Biochemist: The target is the CRISPR-associated endoribonuclease Cas2 from Gammaproteobacteria: MAKTTEVIIAYDIEDNKTRTRLFNQLKDVGMISIQKSVMWGRLLPADIKLAKRILSSEIESGNDKVFILVSKLSENAQFYGLAPDFEEYDGHGIF

The starting nanobody, numbered sequentially rather than by an antibody scheme, is: DVQLQASGGGSVQAGGSLRLSCVASQNFYLSRSNGWYRQVPGSQRERVALIVDDDSSLAGSVEGRFTISRDNAKNSIYLQMNNLKPEDSAVYYCRATGIDVYWGQGTQVTVSS

Structure prediction before any mutation:
């Protein structure tokens, strides 16, 4: 079984078109929205590289803010309120 | 209107090769992110390959056998499929991902054992 790594990308992007394009492209990489402007996925190394390529291409200097974090959110995070359903998400490649 | 026209499917014997093509309409630039997906009846579409600029990712089941490429001059993406197996039989769809998401109409690939 190929090894995946949990990745979180959070963004604050002013331009609506850029934000929509980023969202759709990160979904192609295998990420899902777990809350507004926060994407999560279990990604292969090749897919992490693609995610970073998308970020470097879509994010311009200025007021936009984006970070990418490699962390086992499903194990390390405490959720308050409605928690994400990680069991519905099987990682990349199946939609 | 954006249209993606997929072609190149057909019937081949196991071990054979096919090259799928997906051409975007002339008034549409392919986005940086393009892919090929496949679907067997009764299953969801699965990603086979994704290309973002010069980087690509292949599904594990096709790694080493398939290659995705893009030709911006022809507004096209390709899937080169080598050493085909019966389990590769499916309808193959191209996808272009930008502000909107576009799908090709599909092209059938059938691999006989």

Structural biologist: All the structures and binding changes here are computed, not measured.

Biochemist: Is the nanobody's G98Q mutant predicted to bind better, worse or the same?

Structural biologist: About the same, so the parent stays. In CDR3, G98 makes a backbone hydrogen bond to the target's N24. Glutamine loses that bond and only grazes the target's R21 and N24, while the binder's R32 loses its salt bridge to the target's E58. Neither loss appears costly.

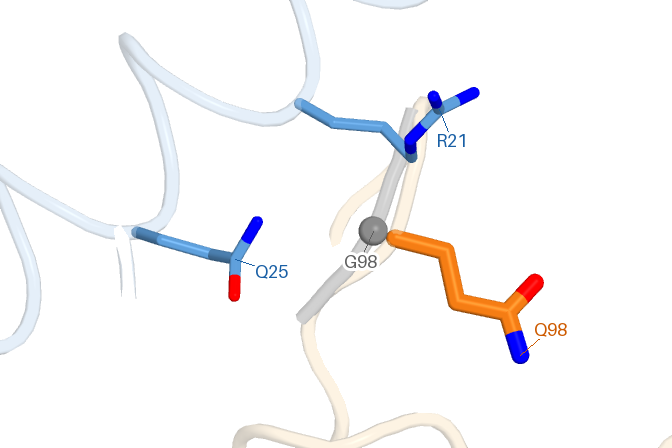
G98Q beside the target's R21 and Q25, with the old side chain gray, the new one orange and target residues blue. Each close-up shows one of several predicted models, with close polar atoms joined by dashes; the description keeps to bonds found in a majority of the models.

Biochemist: S56M with S57R: a predicted gain, loss or wash?

Structural biologist: A large loss. In the parent's CDR2, S56 brushes the target's A46 and L50, while S57 rests against both and hydrogen-bonds to the target's D47. The mutant cannot be placed confidently. Two long side chains may crowd this helix, but I cannot separate their effects.

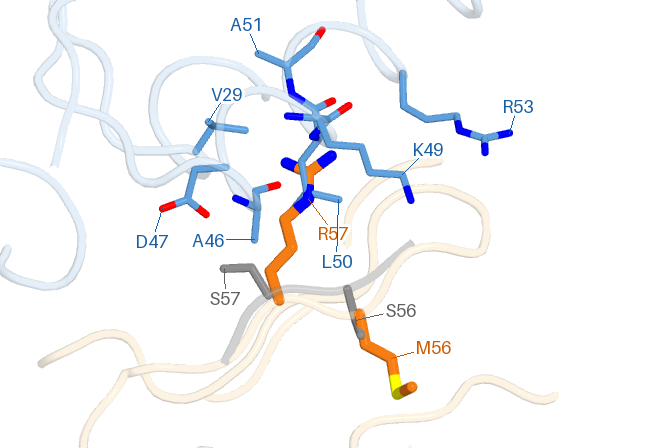
S56M and S57R, laid onto the parent's pose, near the target's A46, D47 and L50.

Biochemist: Does S57R with R95Q improve the predicted affinity?

Structural biologist: No, it drops sharply, again without a reliable pose. The pair replaces both the serine that bonds to the target's D47 and the CDR3 arginine that forms a salt bridge with the target's D28. Either change could be responsible.

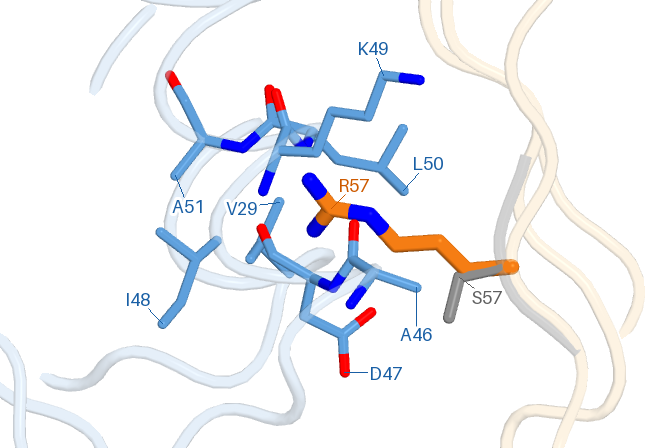
S57R, laid onto the parent's pose, near the target's A46, D47 and L50.

Biochemist: True or false: D55Q with V101S is expected to outperform the parent.

Structural biologist: True, and this becomes the parent. In CDR2, D55 forms salt bridges with the target's K49 and R53, which glutamine only skims. In CDR3, serine gives up V101's packing against the target's N24. The binder's R95 now packs against the target's D28, but its R32 and D53 lose polar bonds. These contacts don't readily explain the gain.

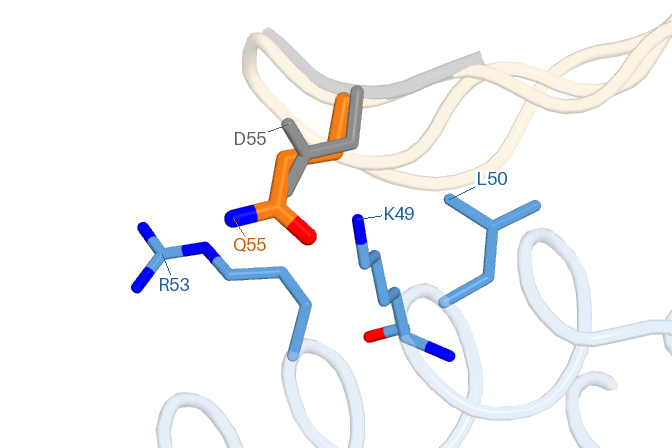
D55Q beside the target's K49, L50 and R53.

Biochemist: What would you anticipate from S33T?

Structural biologist: A predicted improvement, so it is carried forward. This CDR1 serine lies against the target's Q25, and threonine keeps that contact while adding a hydrogen bond. Its extra methyl group may hold the hydroxyl in a useful orientation.

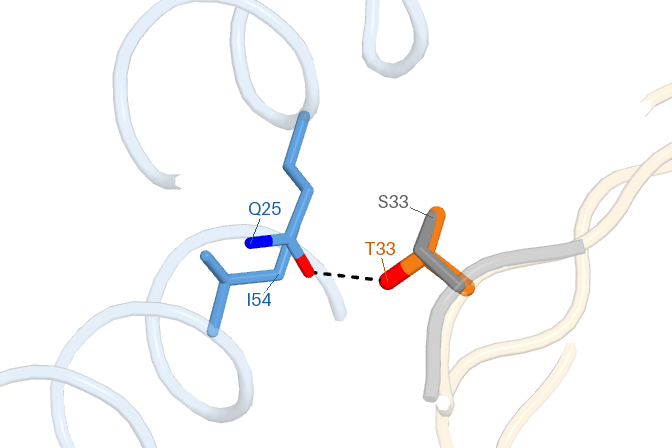
S33T beside the target's Q25 and I54.

Biochemist: Is L58F with R95Q modelled as better, worse or the same?

Structural biologist: Far worse. CDR2 position 58 hardly reaches the target's L44 with either side chain. The binder's R95, however, packs against the target's D28 and F95 and pairs its charge with D28, whereas glutamine keeps only a hydrogen bond to D28. I suspect the lost charge, though this pair doesn't isolate it.

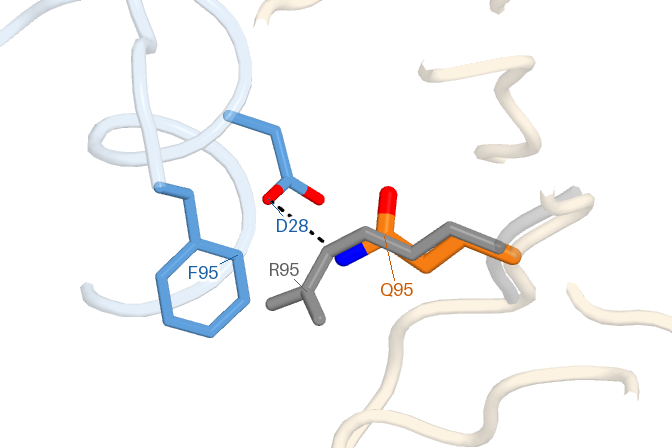
R95Q beside the target's D28 and F95.

Biochemist: A quick check on R32T: gain, loss or wash?

Structural biologist: A predicted wash, and it isn't kept. CDR1's R32 leans on the target's S57 but sits near the like charge of the target's R53. Threonine gives up both and just reaches the target's Q25, to which the binder's T33 gains a backbone hydrogen bond. Lost packing and relieved repulsion may cancel.

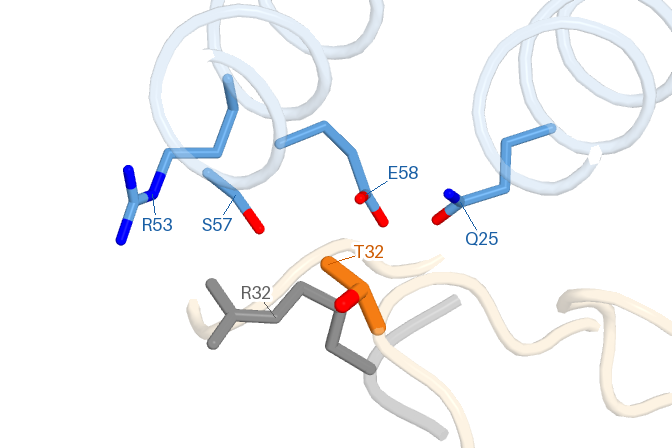
R32T among the target's Q25, R53, S57 and E58.

Biochemist: Does S57R alone raise the computed affinity?

Structural biologist: No, it falls steeply. Arginine still packs against the target's A46 and L50, and even turns the hydrogen bond with D47 into a salt bridge. But the binder's Q44 and R95 lose their packing against the target's I94 and F95, respectively. Accommodating the bulk may shift the nanobody.

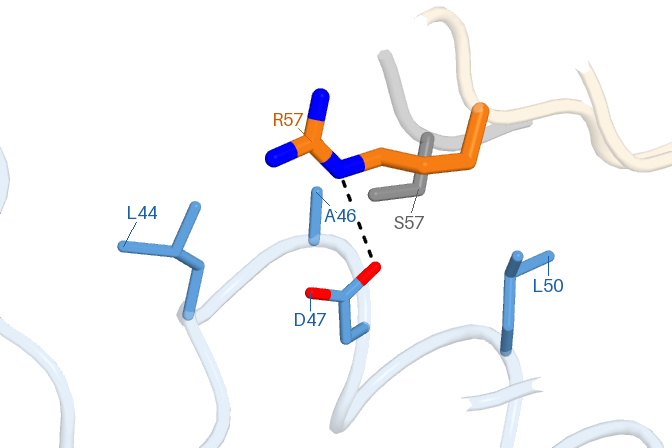
S57R beside the target's A46, D47 and L50.

Biochemist: True or false: Q55L with I99Q should beat the parent in the predictions.

Structural biologist: True, and both are carried forward. Q55 packs against the target's R53, while leucine also reaches K49, plausibly suiting the greasy stems of those basic side chains. In CDR3, Q99 keeps isoleucine's packing against the target's K17 and R21 and its backbone bond to N24. The binder's R47 also gains packing and a hydrogen bond with the target's H92. Neither mutation can take sole credit.

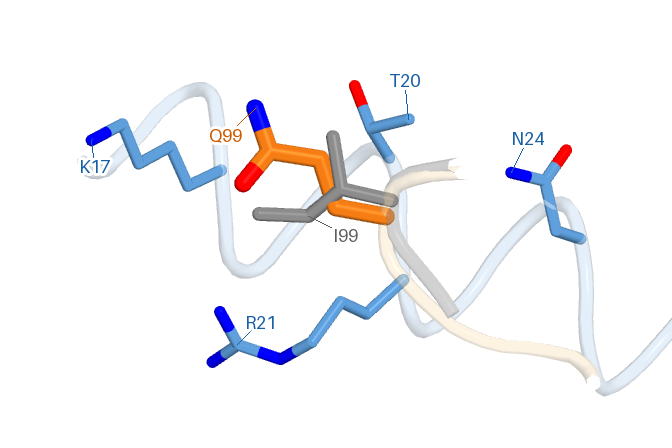
I99Q beside the target's K17, R21 and N24.

Biochemist: What do you expect for binding from D53R with Q99V?

Structural biologist: A predicted decline. CDR2's D53 forms a salt bridge with the target's R53. Arginine there hydrogen-bonds to the target's S57 but puts two positive charges together, a plausible cost. V99 retains glutamine's contacts, while the binder's R47 loses its bond to the target's H92.

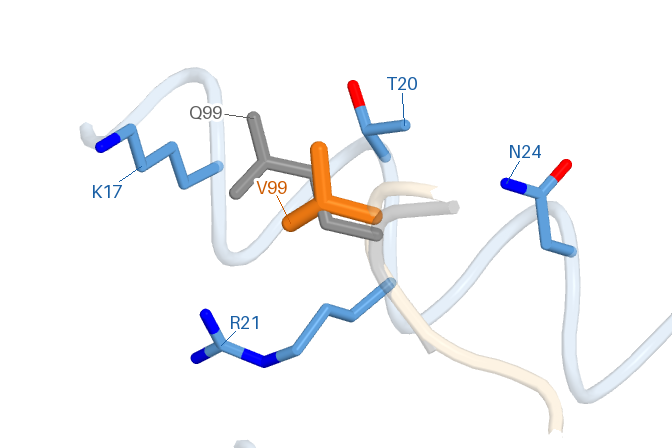
Q99V beside the target's K17, R21 and N24.

Biochemist: Does G98S come out better, worse or the same?

Structural biologist: About the same in the predictions, so glycine stays. Serine preserves the backbone bond to the target's N24 and adds no contact. The binder's R47 loses its bond to the target's H92 here too, so that bond seems dispensable.

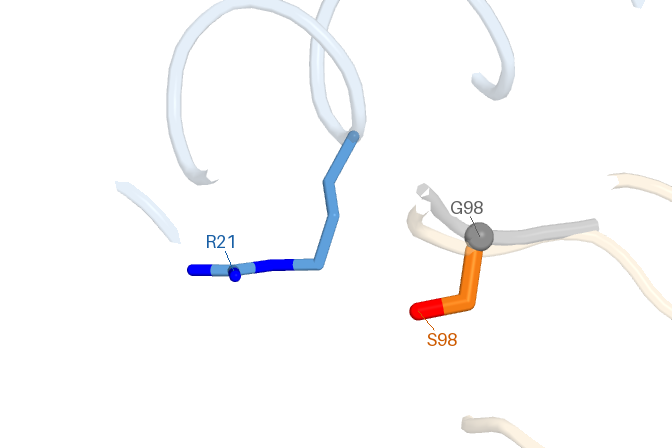
G98S near the target's R21.

Biochemist: D53N with T97V: gain, loss or wash?

Structural biologist: A large predicted loss, with no trustworthy pose. Asparagine removes the charge that pairs with the target's R53. CDR3's T97 nestles against the target's N24, Q25 and D28 and hydrogen-bonds to D28, which valine's side chain cannot do despite its similar shape. Either loss may matter.

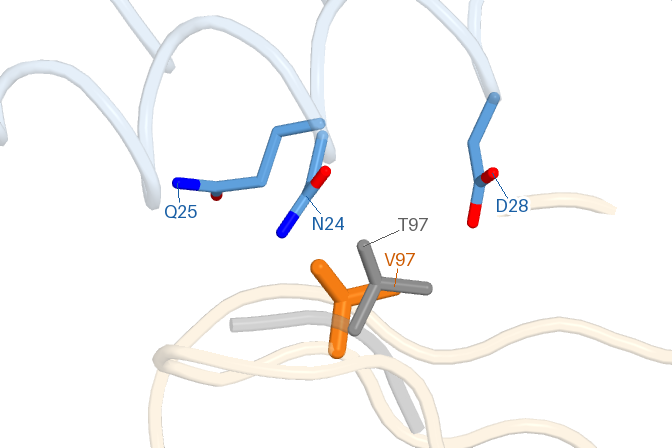
T97V, laid onto the parent's pose, beside the target's N24, Q25 and D28.

Biochemist: Would L55N with S57H improve the modelled affinity?

Structural biologist: No, it drops a long way. Asparagine keeps leucine's contact with the target's R53 but loses K49, while histidine reproduces serine's contacts. Elsewhere the binder's R32 and Y37 gain hydrogen bonds, but packing against the target's V29 and F95 weakens and the H92 bond disappears. Bulk at binder position 57 may again be the trouble, though L55N could contribute.

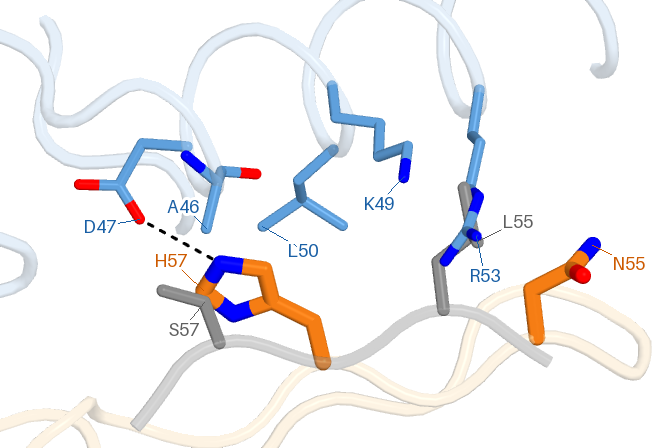
L55N and S57H beside the target's A46, D47, K49, L50 and R53.

Biochemist: True or false: L50M with S101K is predicted to outperform the parent.

Structural biologist: False, they roughly tie, and the parent stays. In CDR2, methionine covers the target's D28, V29 and L50 just as leucine does. Lysine packs against the target's N24, which serine only brushes. Meanwhile the binder's Y37, R45 and R95 lose contacts with the target's F95, perhaps offsetting any benefit.

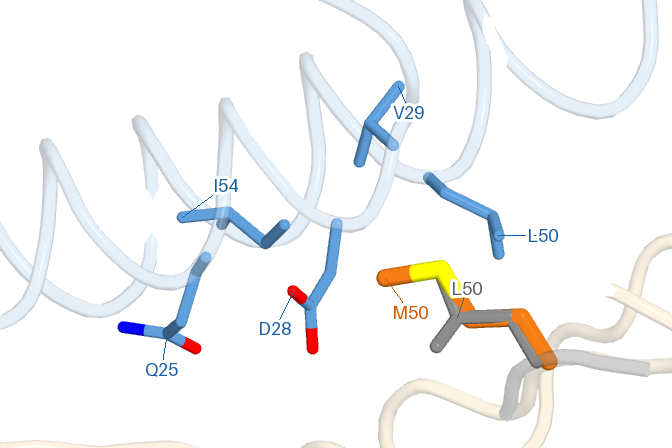
L50M beside the target's D28, V29 and L50.

Biochemist: What would you anticipate from T33G with L55S?

Structural biologist: A steep predicted decline. Glycine gives up threonine's packing and hydrogen bond with the target's Q25. Serine only grazes the target's L50 and R53, where leucine lies against K49 and R53. The binder's R32, R45 and V52 lose packing too. Shrinking both side chains probably leaves too little contact.

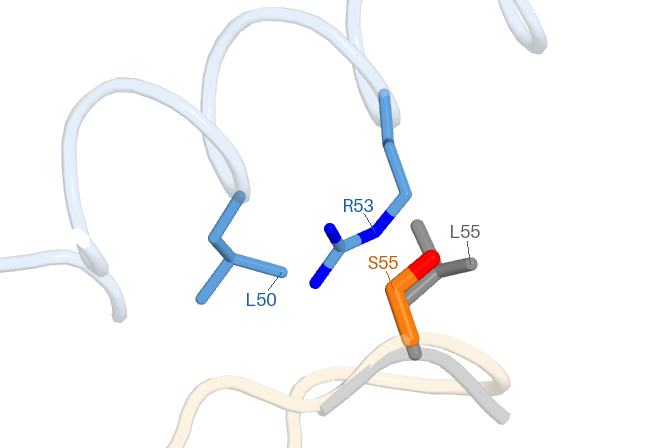
L55S, with the parent laid onto the mutant's pose, near the target's L50 and R53.

Biochemist: Is R95Y predicted to bind better, worse or the same?

Structural biologist: Far worse. Tyrosine packs against and hydrogen-bonds to the target's D28, but loses arginine's salt bridge and its contact with F95. The binder's R45 and R47 also lose contacts with the target's F95 and H92, respectively, although Q99 gains a bond to the backbone of the target's K17. As with glutamine, a neutral hydrogen bond seems a poor substitute for the charge.

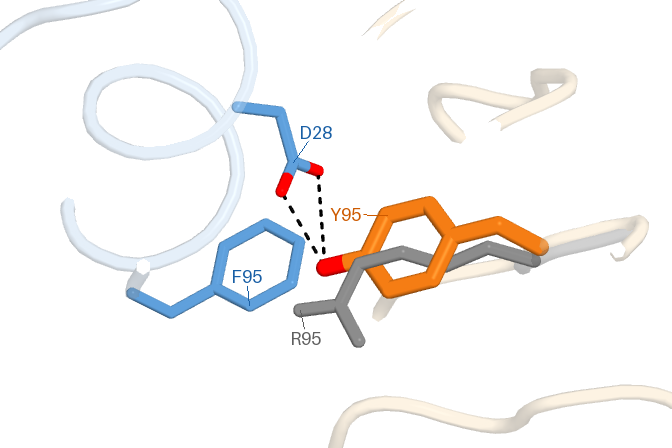
R95Y beside the target's D28 and F95.

Biochemist: Which design comes out best overall?

Structural biologist: The one carrying S33T, D55L, I99Q and V101S, which has a confidently modelled interface and is predicted to bind far better than the start: DVQLQASGGGSVQAGGSLRLSCVASQNFYLSRTNGWYRQVPGSQRERVALIVDDLSSLAGSVEGRFTISRDNAKNSIYLQMNNLKPEDSAVYYCRATGQDSYWGQGTQVTVSS

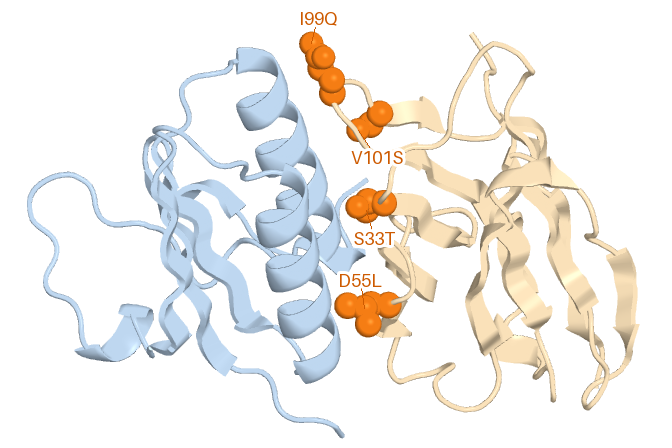
The final complex, with the target pale blue, the binder pale orange and side chains that differ from the start as orange spheres.

Biochemist: What does this target want from a binder?

Structural biologist: The predictions most clearly favor arginine at binder position 95 against the target's D28, a small serine at 57 by the target's D47, and threonine at 33 against the target's Q25. From paired mutations only, they also favor leucine at 55 along the target's K49 and R53, aspartate at 53 opposite the target's R53, and threonine at 97 bonding to D28. The binder's L50 and V52 cover a hydrophobic patch around the target's L50, and its framework holds the target's C-terminal tail.

Binder positions 32, 98, 99 and 101 look more forgiving. The predictions argue against bulk at 57, neutral replacements at 95, and shrinking 33 and 55 together. They also caution against trusting a salt bridge alone: S57R gains one and is predicted to bind far worse.